A surface crowded with arginine and lysine poses an awkward chemical problem: the side chains are long, flexible and positively charged, and a binder has to compete with water for them. This site on an SCP domain-containing protein from Ancylostoma ceylanicum is such a surface, built from helices and loops. The binder is a 126-residue nanobody. All structures and outcomes here come from computational prediction, not measurement.

Target sequence: MRQQNRCGTHSTLSLGECSLRFPRSGLAAILQSRNPSSFSRLSLLAKGHIPRRDGKLLPTASNMLAVTYDCTLEEGALQWAGQCPTACSPQNTRPGVGENCYSFRATRFTFDTAAKKSVTEWWKVIRSVNYFANTVVFRPFHDGERISSFTQMGWATSNKIGCSIVRCTRSNRYVGVCRYSPRGNIVNNKVYQVGPVCTACPSGTTCSIDGLCY

Starting nanobody: QVQLVESGGGLVQAGGSLRLSCAASGRTYEIDYMGWFRQAPGKEREIVGAIDVDEGTTYYADSVRGRVTISRDYAQNTVYLQMNSLKPEDTAVYYCAAIVDDGVPSVSSPEGYDYWGQGTQVTVSS

Co-folded model of the target and the binder:
């Protein structure tokens, strides 16, 4: 139904393995507003307002970039999600591109609520762990674990995102995929630089009221 | 197991302001949404507003148009309802509620909320 940006969409197609619907509209609304400075999850993270399982807040980010929506990343996400996979695509098939994926039963969900469910499930992992007390570094023991979905979302230098939601009819599941560029989750690299908000914004960017470099 | 405790209710004159608080305890890391509801005598419980704990974004019912604000103290697991320009029809018991791991993400429906506080009375005199 929704065709709110410059990216092309597909109508509901067939009764086969997958049903393609306006995937990026729902995800775009959830992941970023039409104003990049209002990307609320990243703003809260940058401002040090994200609690861990123990209730302690993550440190503030000095270099968190705002994200913009990217239609090339969306097409890649659609191509993978359309295969109705059970896992993310192999990294070597998407050099330099990060990916989150989530699959769940489609009962009682629309495309828009499935998009919100996917984003929530990727982000909420931080509420279940006590990682990242003083520095926020992606370690080998994070790689391939559930926390990696949160660290990719909060990766300070990943400033482009594109997503797709596919309804897989045979299995009665939604598959949500988001792709990020430049990729995060680089082992032994910082998820973000700890420090006062925006004090390390990259050259050519300015700080928004949301605490993001744009 | 989540416990919610409201406070801040009381008697206020029309046109006045009041701030309600909801302190959450227990397994608060499971909460996806916090909501405020109200119930006037003889009426059904209705949404006032809700907040997404991950995004901090808020929803408000049309009936409170621009008169209420939901905010959080992130360190204290406390959600506030600031109510301004109060009217006698705002008189009700106000409830804090929480959604955990919701399979049907509707923040306006009471049936979607898993935990409820005991309520705090707000009375607006004319």
């Amino acid at each position: 139904m929704r065709q709110q940006n410059r990216c092309g969409t597909h109508s509901t197609l067939s009764l086969g393995e997958c049903s393609l619907r306006f995937p990026r509209s729902g995800l775009a609304a959830i992941l970023q507003s039409r104003n990049p400075s209002s990307f609320s999850r990243l703003s809260l993270l940058a401002k040090g307002h994200i609690p861990r399982r123990d209730g302690k807040l993550l440190p503030t980010a000095s270099n968190m970039l705002a994200v913009t929506y990217d239609c090339t990343l969306e097409e890649g996400a659609l191509q993978w999600a359309g295969q109705c996979p059970t896992a993310c695509s192999p990294q070597n098939t998407r050099p330099g591109v990060g990916e989150n994926c989530y699959s769940f039963r489609a009962t009682r969900f629309t495309f828009d609520t499935a998009a919100k469910k996917s984003v929530t499930e990727w982000w909420k992992v931080i509420r279940s762990v006590n990682y990242f007390a003083n520095t926020v570094v992606f370690r080998p023991f994070h790689d391939g674990e559930r926390i990696s979905s949160f660290t990719q979302m909060g990766w300070a230098t990943s400033n482009k995102i594109g997503c797709s939601i596919v309804r897989c009819t045979r299995s009665n599941r939604y598959v949500g995929v988001c792709r990020y560029s430049p990729r995060g989750n680089i082992v032994n690299n910082k998820v973000y630089q700890v420090g006062p908000v925006c004090t390390a914004c990259p050259s050519g960017t300015t700080c928004s009221i949301d605490g993001l470099c744009y | 197991q989540v416990q919610l405790v409201e406070s801040g209710g009381g008697l206020v004159q029309a046109g006045g302001s009041l701030r309600l608080s909801c302190a959450a305890s227990g397994r608060t890391y499971e909460i996806d949404y916090m909501g405020w509801f109200r119930q006037a005598p003889g009426k059904e419980r209705e949404i006032v507003g809700a907040i997404d704990v991950d995004e901090g974004t808020t929803y408000y019912a049309d009936s409170v148009r621009g008169r209420v604000t939901i905010s959080r103290d992130y360190a204290q697991n406390t959600v506030y309802l600031q109510m301004n320009s109060l009217k006698p029809e705002d008189t009700a018991v106000y409830y804090c509620a929480a959604i955990v791991d919701d399979g049907v993400p509707s923040v306006s429906s009471p049936e979607g909320y898993d935990y409820w506080g005991q309520g705090t009375q707000v009375t607006v005199s004319s």

Numbering is sequential along each chain and follows no antibody scheme. At the start, the nanobody's CDR1 loop meets target Arg53, Lys124 and Arg127; CDR2 meets target Arg41, Lys116, Trp123 and Arg127; and CDR3 meets target Arg108 and Thr113. Framework Tyr74 rests on target Leu44, His49 and Leu57. Every mutation is in the binder and is compared with the baseline, the best design so far.

## Trial 1: p.Tyr29Asn

With p.Tyr29Asn in CDR1, predicted affinity decreases relative to the baseline. Tyr29 hydrogen-bonds to target Arg53 and lies against both it and target Arg127. Asparagine stays in contact with Arg127 but loses Arg53, which probably outweighs a new hydrogen bond from binder Glu55 to target Ser37.

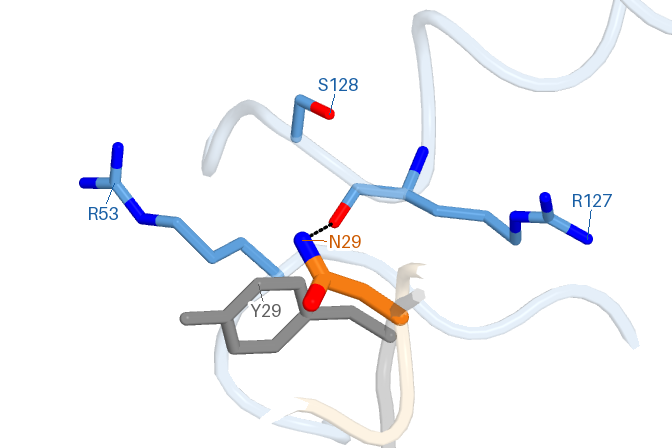
The p.Tyr29Asn site, with the old side chain gray, the new one orange, and target Arg53, Arg127 and Ser128 blue. Dashes in these pictures mark polar contacts in a single prediction; the description keeps to bonds found in a majority of the models.

## Trial 2: p.Asp54Gly

Engineered into CDR2, p.Asp54Gly is predicted to loosen binding greatly. Asp54 forms a salt bridge with target Arg127 and rests against target Trp123. Glycine has no side chain for either job, a plausible reason why the variant cannot be placed reliably on the target.

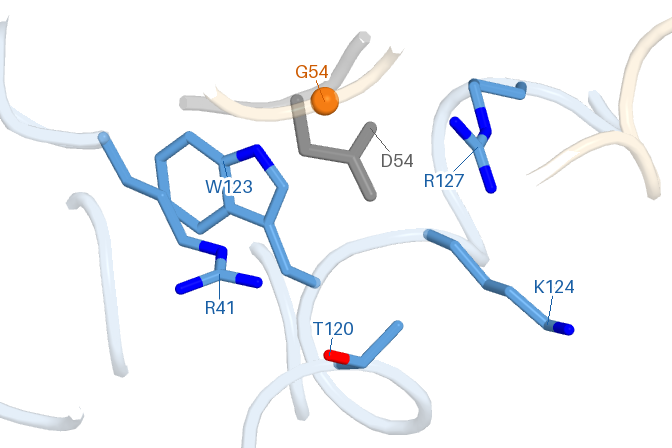
The p.Asp54Gly site with target Arg41, Trp123 and Arg127.

## Trial 3: p.Pro105Ser

The expected effect of p.Pro105Ser in CDR3 is much weaker binding. Proline lies against target Thr113, whereas serine finds no lasting partner. The nanobody shifts, and its Tyr29 loses target Arg53. Giving up proline's contact and rigidity with nothing in return may unsettle the wider interface.

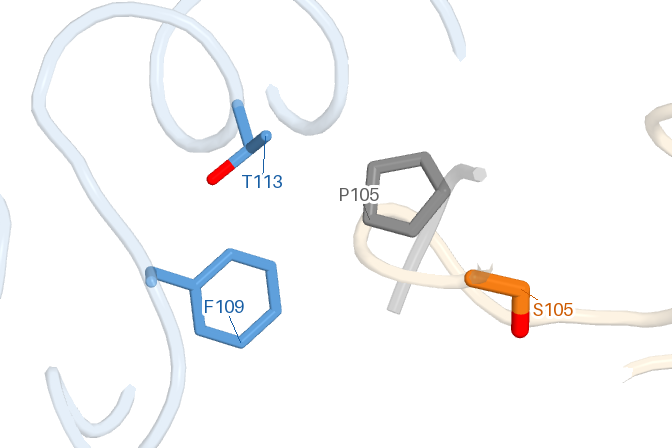
The p.Pro105Ser site with target Phe109 and Thr113.

## Trial 4: p.Asp32Glu and p.Thr57Tyr

With p.Asp32Glu in CDR1 and p.Thr57Tyr in CDR2, computed affinity falls far below the baseline. Asp32 pairs with target Lys124 and Arg127, while Thr57 only grazes target Ser40. Both replacements are larger, and no dependable complex emerges. Either could be responsible.

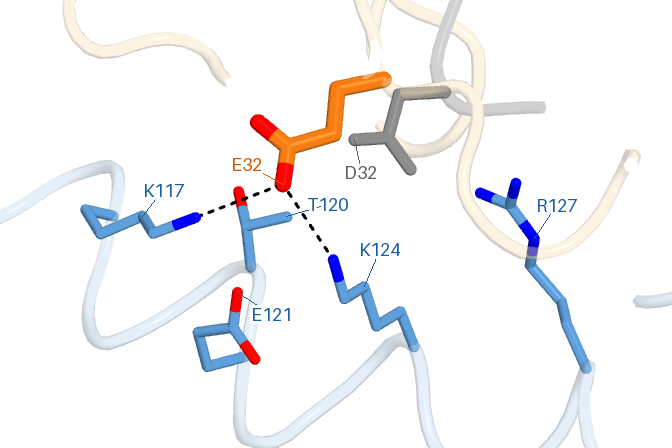
The p.Asp32Glu site with target Glu121, Lys124 and Arg127.

## Trial 5: p.Tyr29Asp

Introduced into CDR1, p.Tyr29Asp sharply loosens modelled binding. Aspartate keeps the contacts with target Arg127 but, despite its complementary charge, loses target Arg53, suggesting that tyrosine's reach matters. New salt bridges from binder Asp54 to target Arg41 and binder Asp101 to target Lys117 do not compensate.

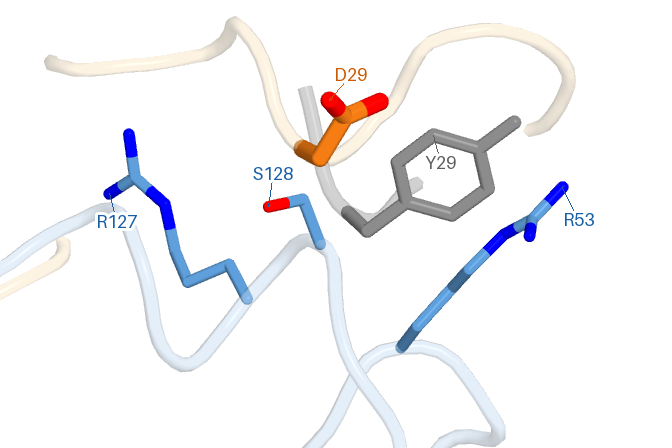
The p.Tyr29Asp site with target Arg53, Arg127 and Ser128.

## Trial 6: p.Asp101Tyr

The predicted effect of p.Asp101Tyr in CDR3 is that binding gets much weaker. Asp101 has no persistent target partner in the baseline, yet the variant's placement becomes uncertain. Direct contacts do not explain this; lost negative charge or an altered loop shape might.

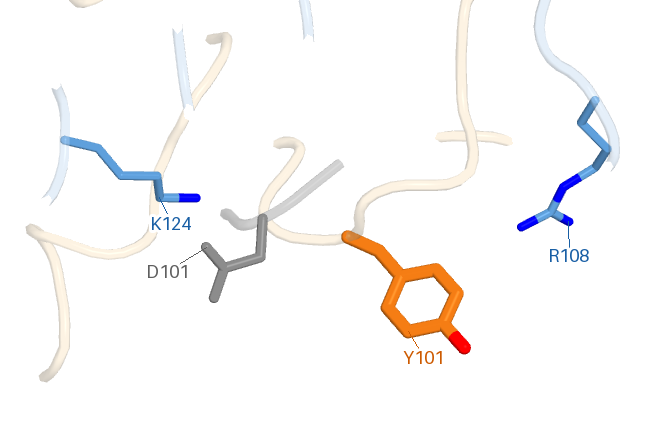
The p.Asp101Tyr site with target Arg108 and Lys124.

## Trial 7: p.Ile31Leu

With p.Ile31Leu in CDR1, predicted affinity drops steeply. Both residues hydrogen-bond to target Arg127 through their backbone, and binder Asp101 even gains a salt bridge to target Lys117. The contacts leave the loss unexplained, though isoleucine's branching near the backbone may help shape the loop.

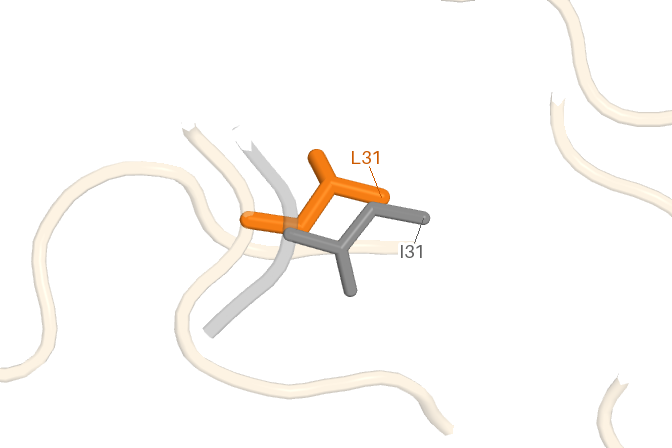
The p.Ile31Leu site, with no target residue near enough to draw.

## Trial 8: p.Asp32Leu

Built into CDR1, p.Asp32Leu is expected to loosen binding severely. Leucine resembles aspartate in shape but cannot form its salt bridges with target Lys124 and Arg127. No convincing bound arrangement appears, consistent with those charge pairs anchoring the loop.

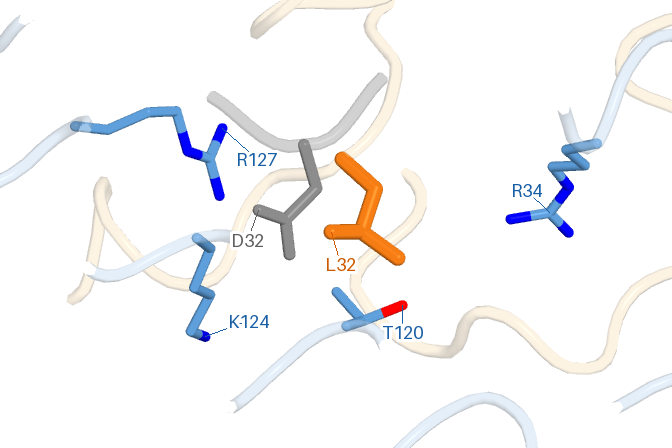
The p.Asp32Leu site with target Thr120, Lys124 and Arg127.

## Trial 9: p.Glu55Asp

The computed effect of p.Glu55Asp in CDR2 is stronger binding, and the variant becomes the baseline. Both acids lie against target Arg41 and form a salt bridge with it, so the contacts alone do not explain the gain. Aspartate, shorter by a methylene, may give up less flexibility to make the same pairing.

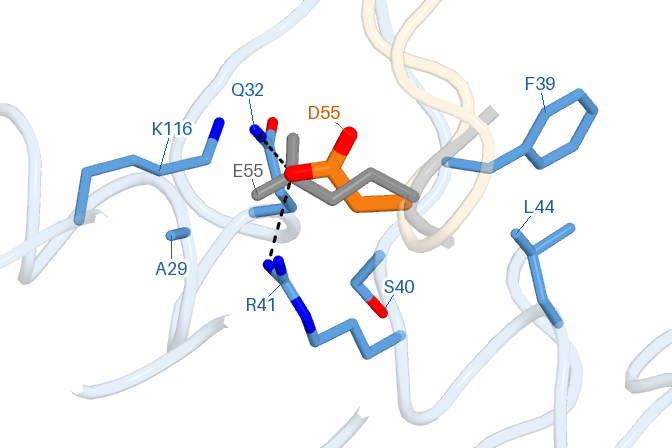
The p.Glu55Asp site with target Arg41, Leu44 and Lys116.

## Trial 10: p.Asp55Trp

With p.Asp55Trp in CDR2, modelled affinity is far lower than the baseline's. A bulky, neutral indole replaces the carboxylate paired with target Arg41, and the nanobody has no well-defined placement. Lost charge, crowding or both could account for this.

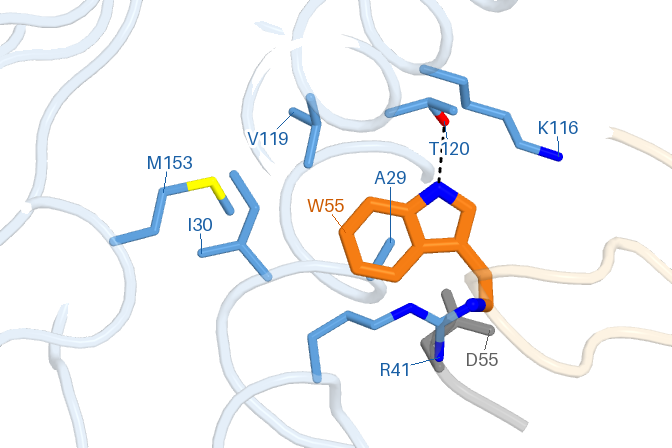
The p.Asp55Trp site with target Arg41, Lys116 and Thr120.

## Trial 11: p.Arg27Phe

Engineered into CDR1, p.Arg27Phe greatly loosens predicted binding. Neither residue holds a consistent contact with the target, but nearby binder Tyr29 loses its hydrogen bond to target Arg53. The damage may therefore be indirect, through the positioning of the loop.

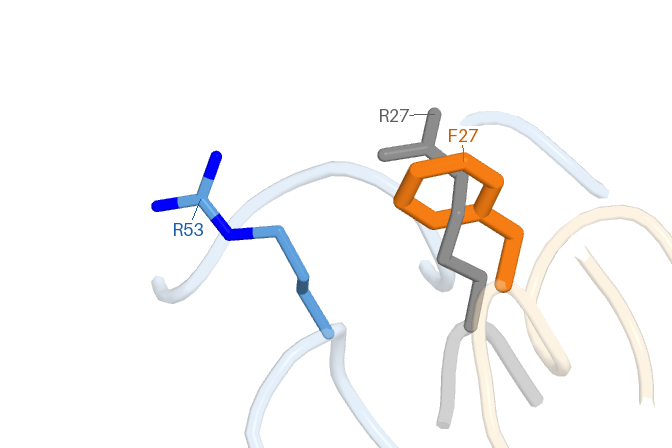
The p.Arg27Phe site with target Arg53.

## Trial 12: p.Asp54Lys

The expected effect of p.Asp54Lys in CDR2 is far weaker binding. The acid paired with target Arg127 becomes a cation that would probably repel it, and no reliable complex is found. Together with the glycine result, this points to a need for the carboxylate.

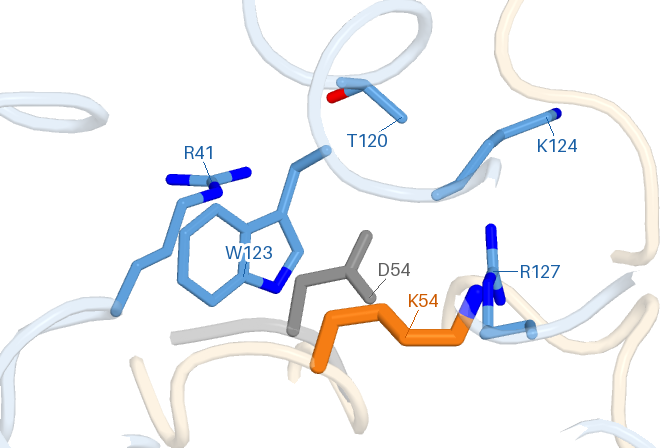
The p.Asp54Lys variant laid onto the earlier design's pose, with target Arg41, Trp123 and Arg127.

## Trial 13: p.Tyr29Asp and p.Asp102Asn

With p.Tyr29Asp in CDR1 and p.Asp102Asn in CDR3, predicted affinity decreases sharply. The ring that lay against target Arg53 and Arg127 is gone, and the binding orientation is uncertain. Asp102 has no stable target contact to lose. Since p.Tyr29Asp alone is very costly in trial 5, it may suffice to explain the result.

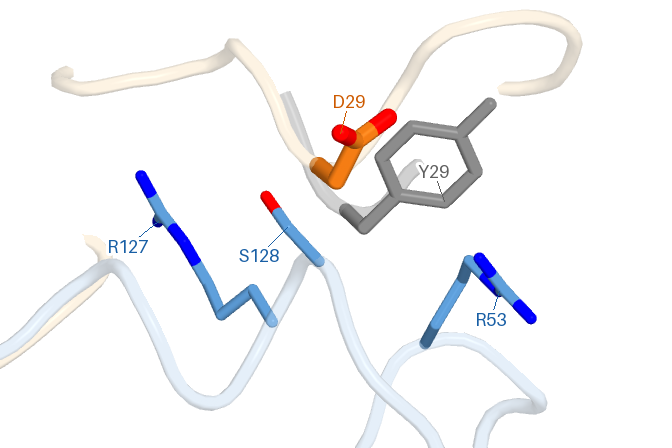
The p.Tyr29Asp site with target Arg53, Arg127 and Ser128.

## Trial 14: p.Tyr29His and p.Asp55Thr

Introduced together, p.Tyr29His in CDR1 and p.Asp55Thr in CDR2 loosen computed binding greatly. Histidine touches target Arg127 but loses target Arg53. Threonine still lies against target Arg41 without the salt bridge, although binder Asp54 now pairs with that arginine. The effects of the two mutations cannot be separated.

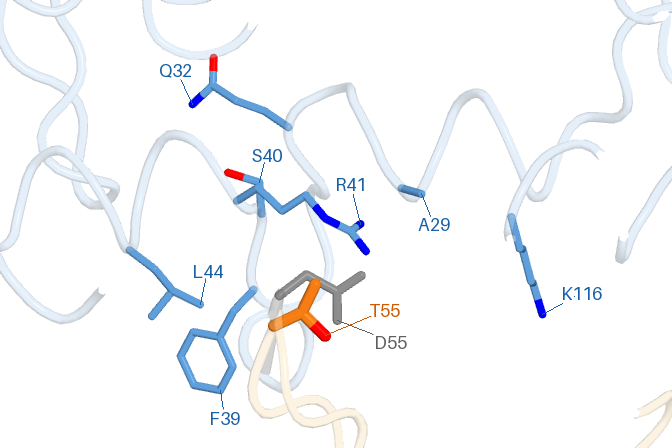
The p.Asp55Thr site with target Arg41, Leu44 and Lys116.

## Trial 15: p.Tyr29Ile

The predicted effect of p.Tyr29Ile in CDR1 is much weaker binding. Isoleucine has neither a hydroxyl to offer target Arg53 nor a flat ring to set against the arginines, and the model settles on no trustworthy complex. Hydrophobicity alone seems insufficient here.

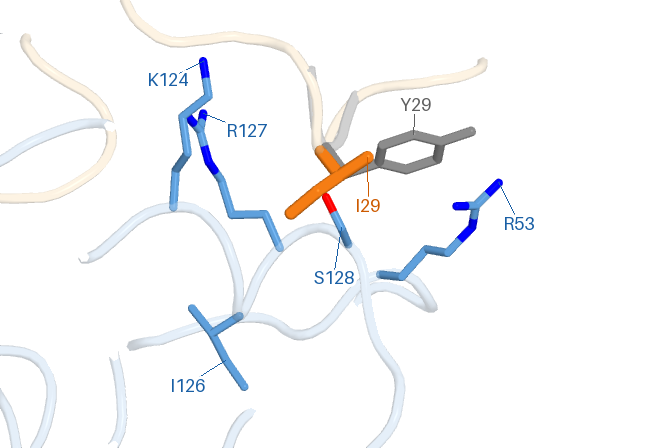
The p.Tyr29Ile variant laid onto the earlier design's pose, with target Arg53, Lys124 and Arg127.

## Trial 16: p.Val104Gly and p.Pro105Asp

With p.Val104Gly and p.Pro105Asp in CDR3, predicted affinity increases, and both mutations enter the baseline. Position 104 only brushes target Arg108 and Phe109, before and after. Pro105 has no lasting contact in the outgoing baseline, whereas Asp105 lies against target Arg108 and forms a salt bridge with it.

Elsewhere, binder Asp52 gains a salt bridge to target Arg41, as does binder Asp55 to target Lys116, though binder Asp32 comes near the like-charged target Glu121. The new pairing at position 105 may supply what serine could not, but neither mutation is tested alone.

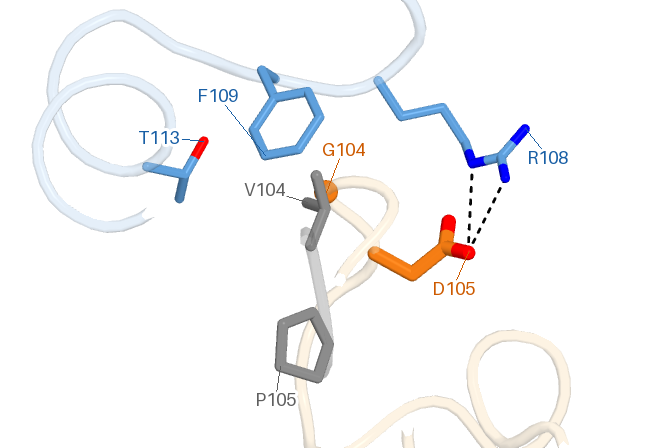
The p.Val104Gly and p.Pro105Asp sites with target Arg108, Phe109 and Thr113.

## Trial 17: p.Gly56Leu

Engineered into CDR2, p.Gly56Leu tightens modelled binding and is carried forward. Glycine makes no sustained contact, while leucine settles against target Leu44. Binder Ala75 also meets target Leu57, and binder Tyr33 loses a hydrogen bond to target Lys116. Burying nonpolar surface probably more than repays that loss.

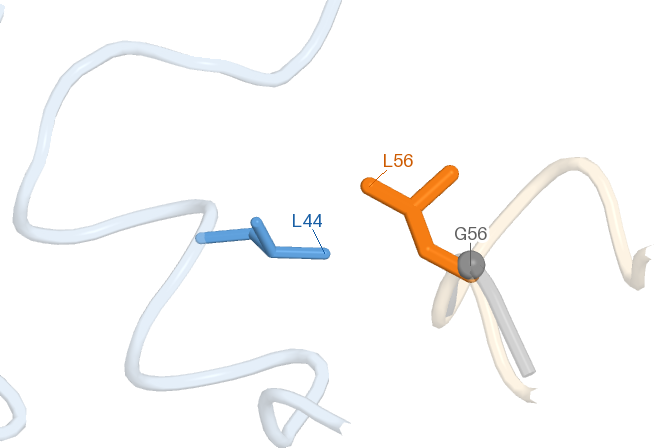
The p.Gly56Leu site with target Leu44.

## Trial 18: p.Gly104Tyr

The expected effect of p.Gly104Tyr in CDR3 is weaker binding. Tyrosine rests against target Arg108 and Phe109, which glycine only skims, and binder Tyr74 gains contact with target Leu44. However, binder Asp105 loses its packing against Arg108, and the backbone of binder Asp102 loses a hydrogen bond to target Lys117. The ring may displace more useful interactions than it adds.

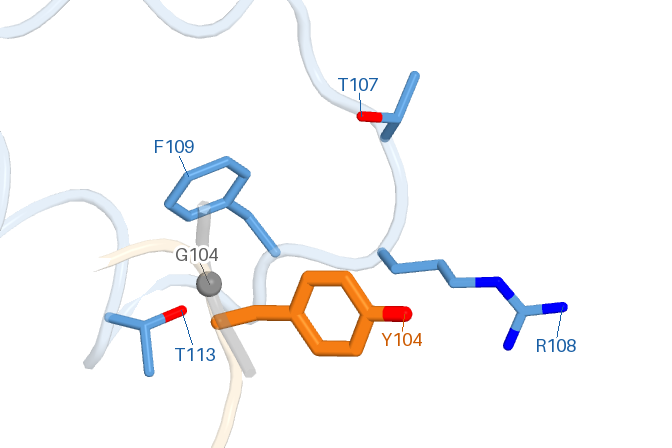
The p.Gly104Tyr site with target Thr107, Arg108, Phe109 and Thr113.

## The resulting design

The best design is the baseline from trial 17, carrying p.Glu55Asp, p.Gly56Leu, p.Val104Gly and p.Pro105Asp. It is predicted to bind far better than the starting nanobody, and its interface is modelled with confidence.

Final nanobody: QVQLVESGGGLVQAGGSLRLSCAASGRTYEIDYMGWFRQAPGKEREIVGAIDVDDLTTYYADSVRGRVTISRDYAQNTVYLQMNSLKPEDTAVYYCAAIVDDGGDSVSSPEGYDYWGQGTQVTVSS

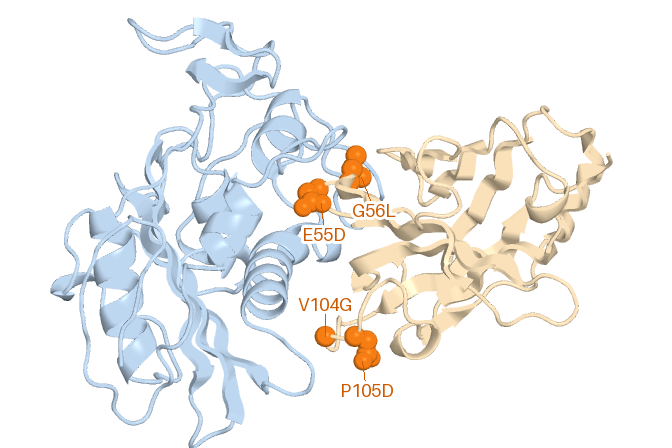
The whole final complex, with the target pale blue, the binder pale orange and the side chains that differ from the start as orange spheres.

## What this target wants

The predictions favor short acidic side chains facing the target's cations. Binder Asp32 pairs with target Lys124 and Arg127, binder Asp54 with target Arg127, and binder Asp52 and Asp55 with target Arg41 and Lys116. In CDR3, Asp101 pairs with target Lys117 and Asp105 with target Arg108.

They also favor particular uncharged residues on the binder: tyrosine at 29 to span target Arg53 and Arg127, leucine at 56 to cover target Leu44, and glycine over tyrosine at 104. Binder Arg27 and Ile31 are best retained, possibly because they support the shape of CDR1.

The changes to avoid, according to the predictions, are removing the acids at binder positions 32, 54, 55 and 101, reversing the charge at 54, placing a bulky ring at 104, and replacing Tyr29, even with aspartate. Negative charge appears to help where it can reach a partner without sacrificing a better contact.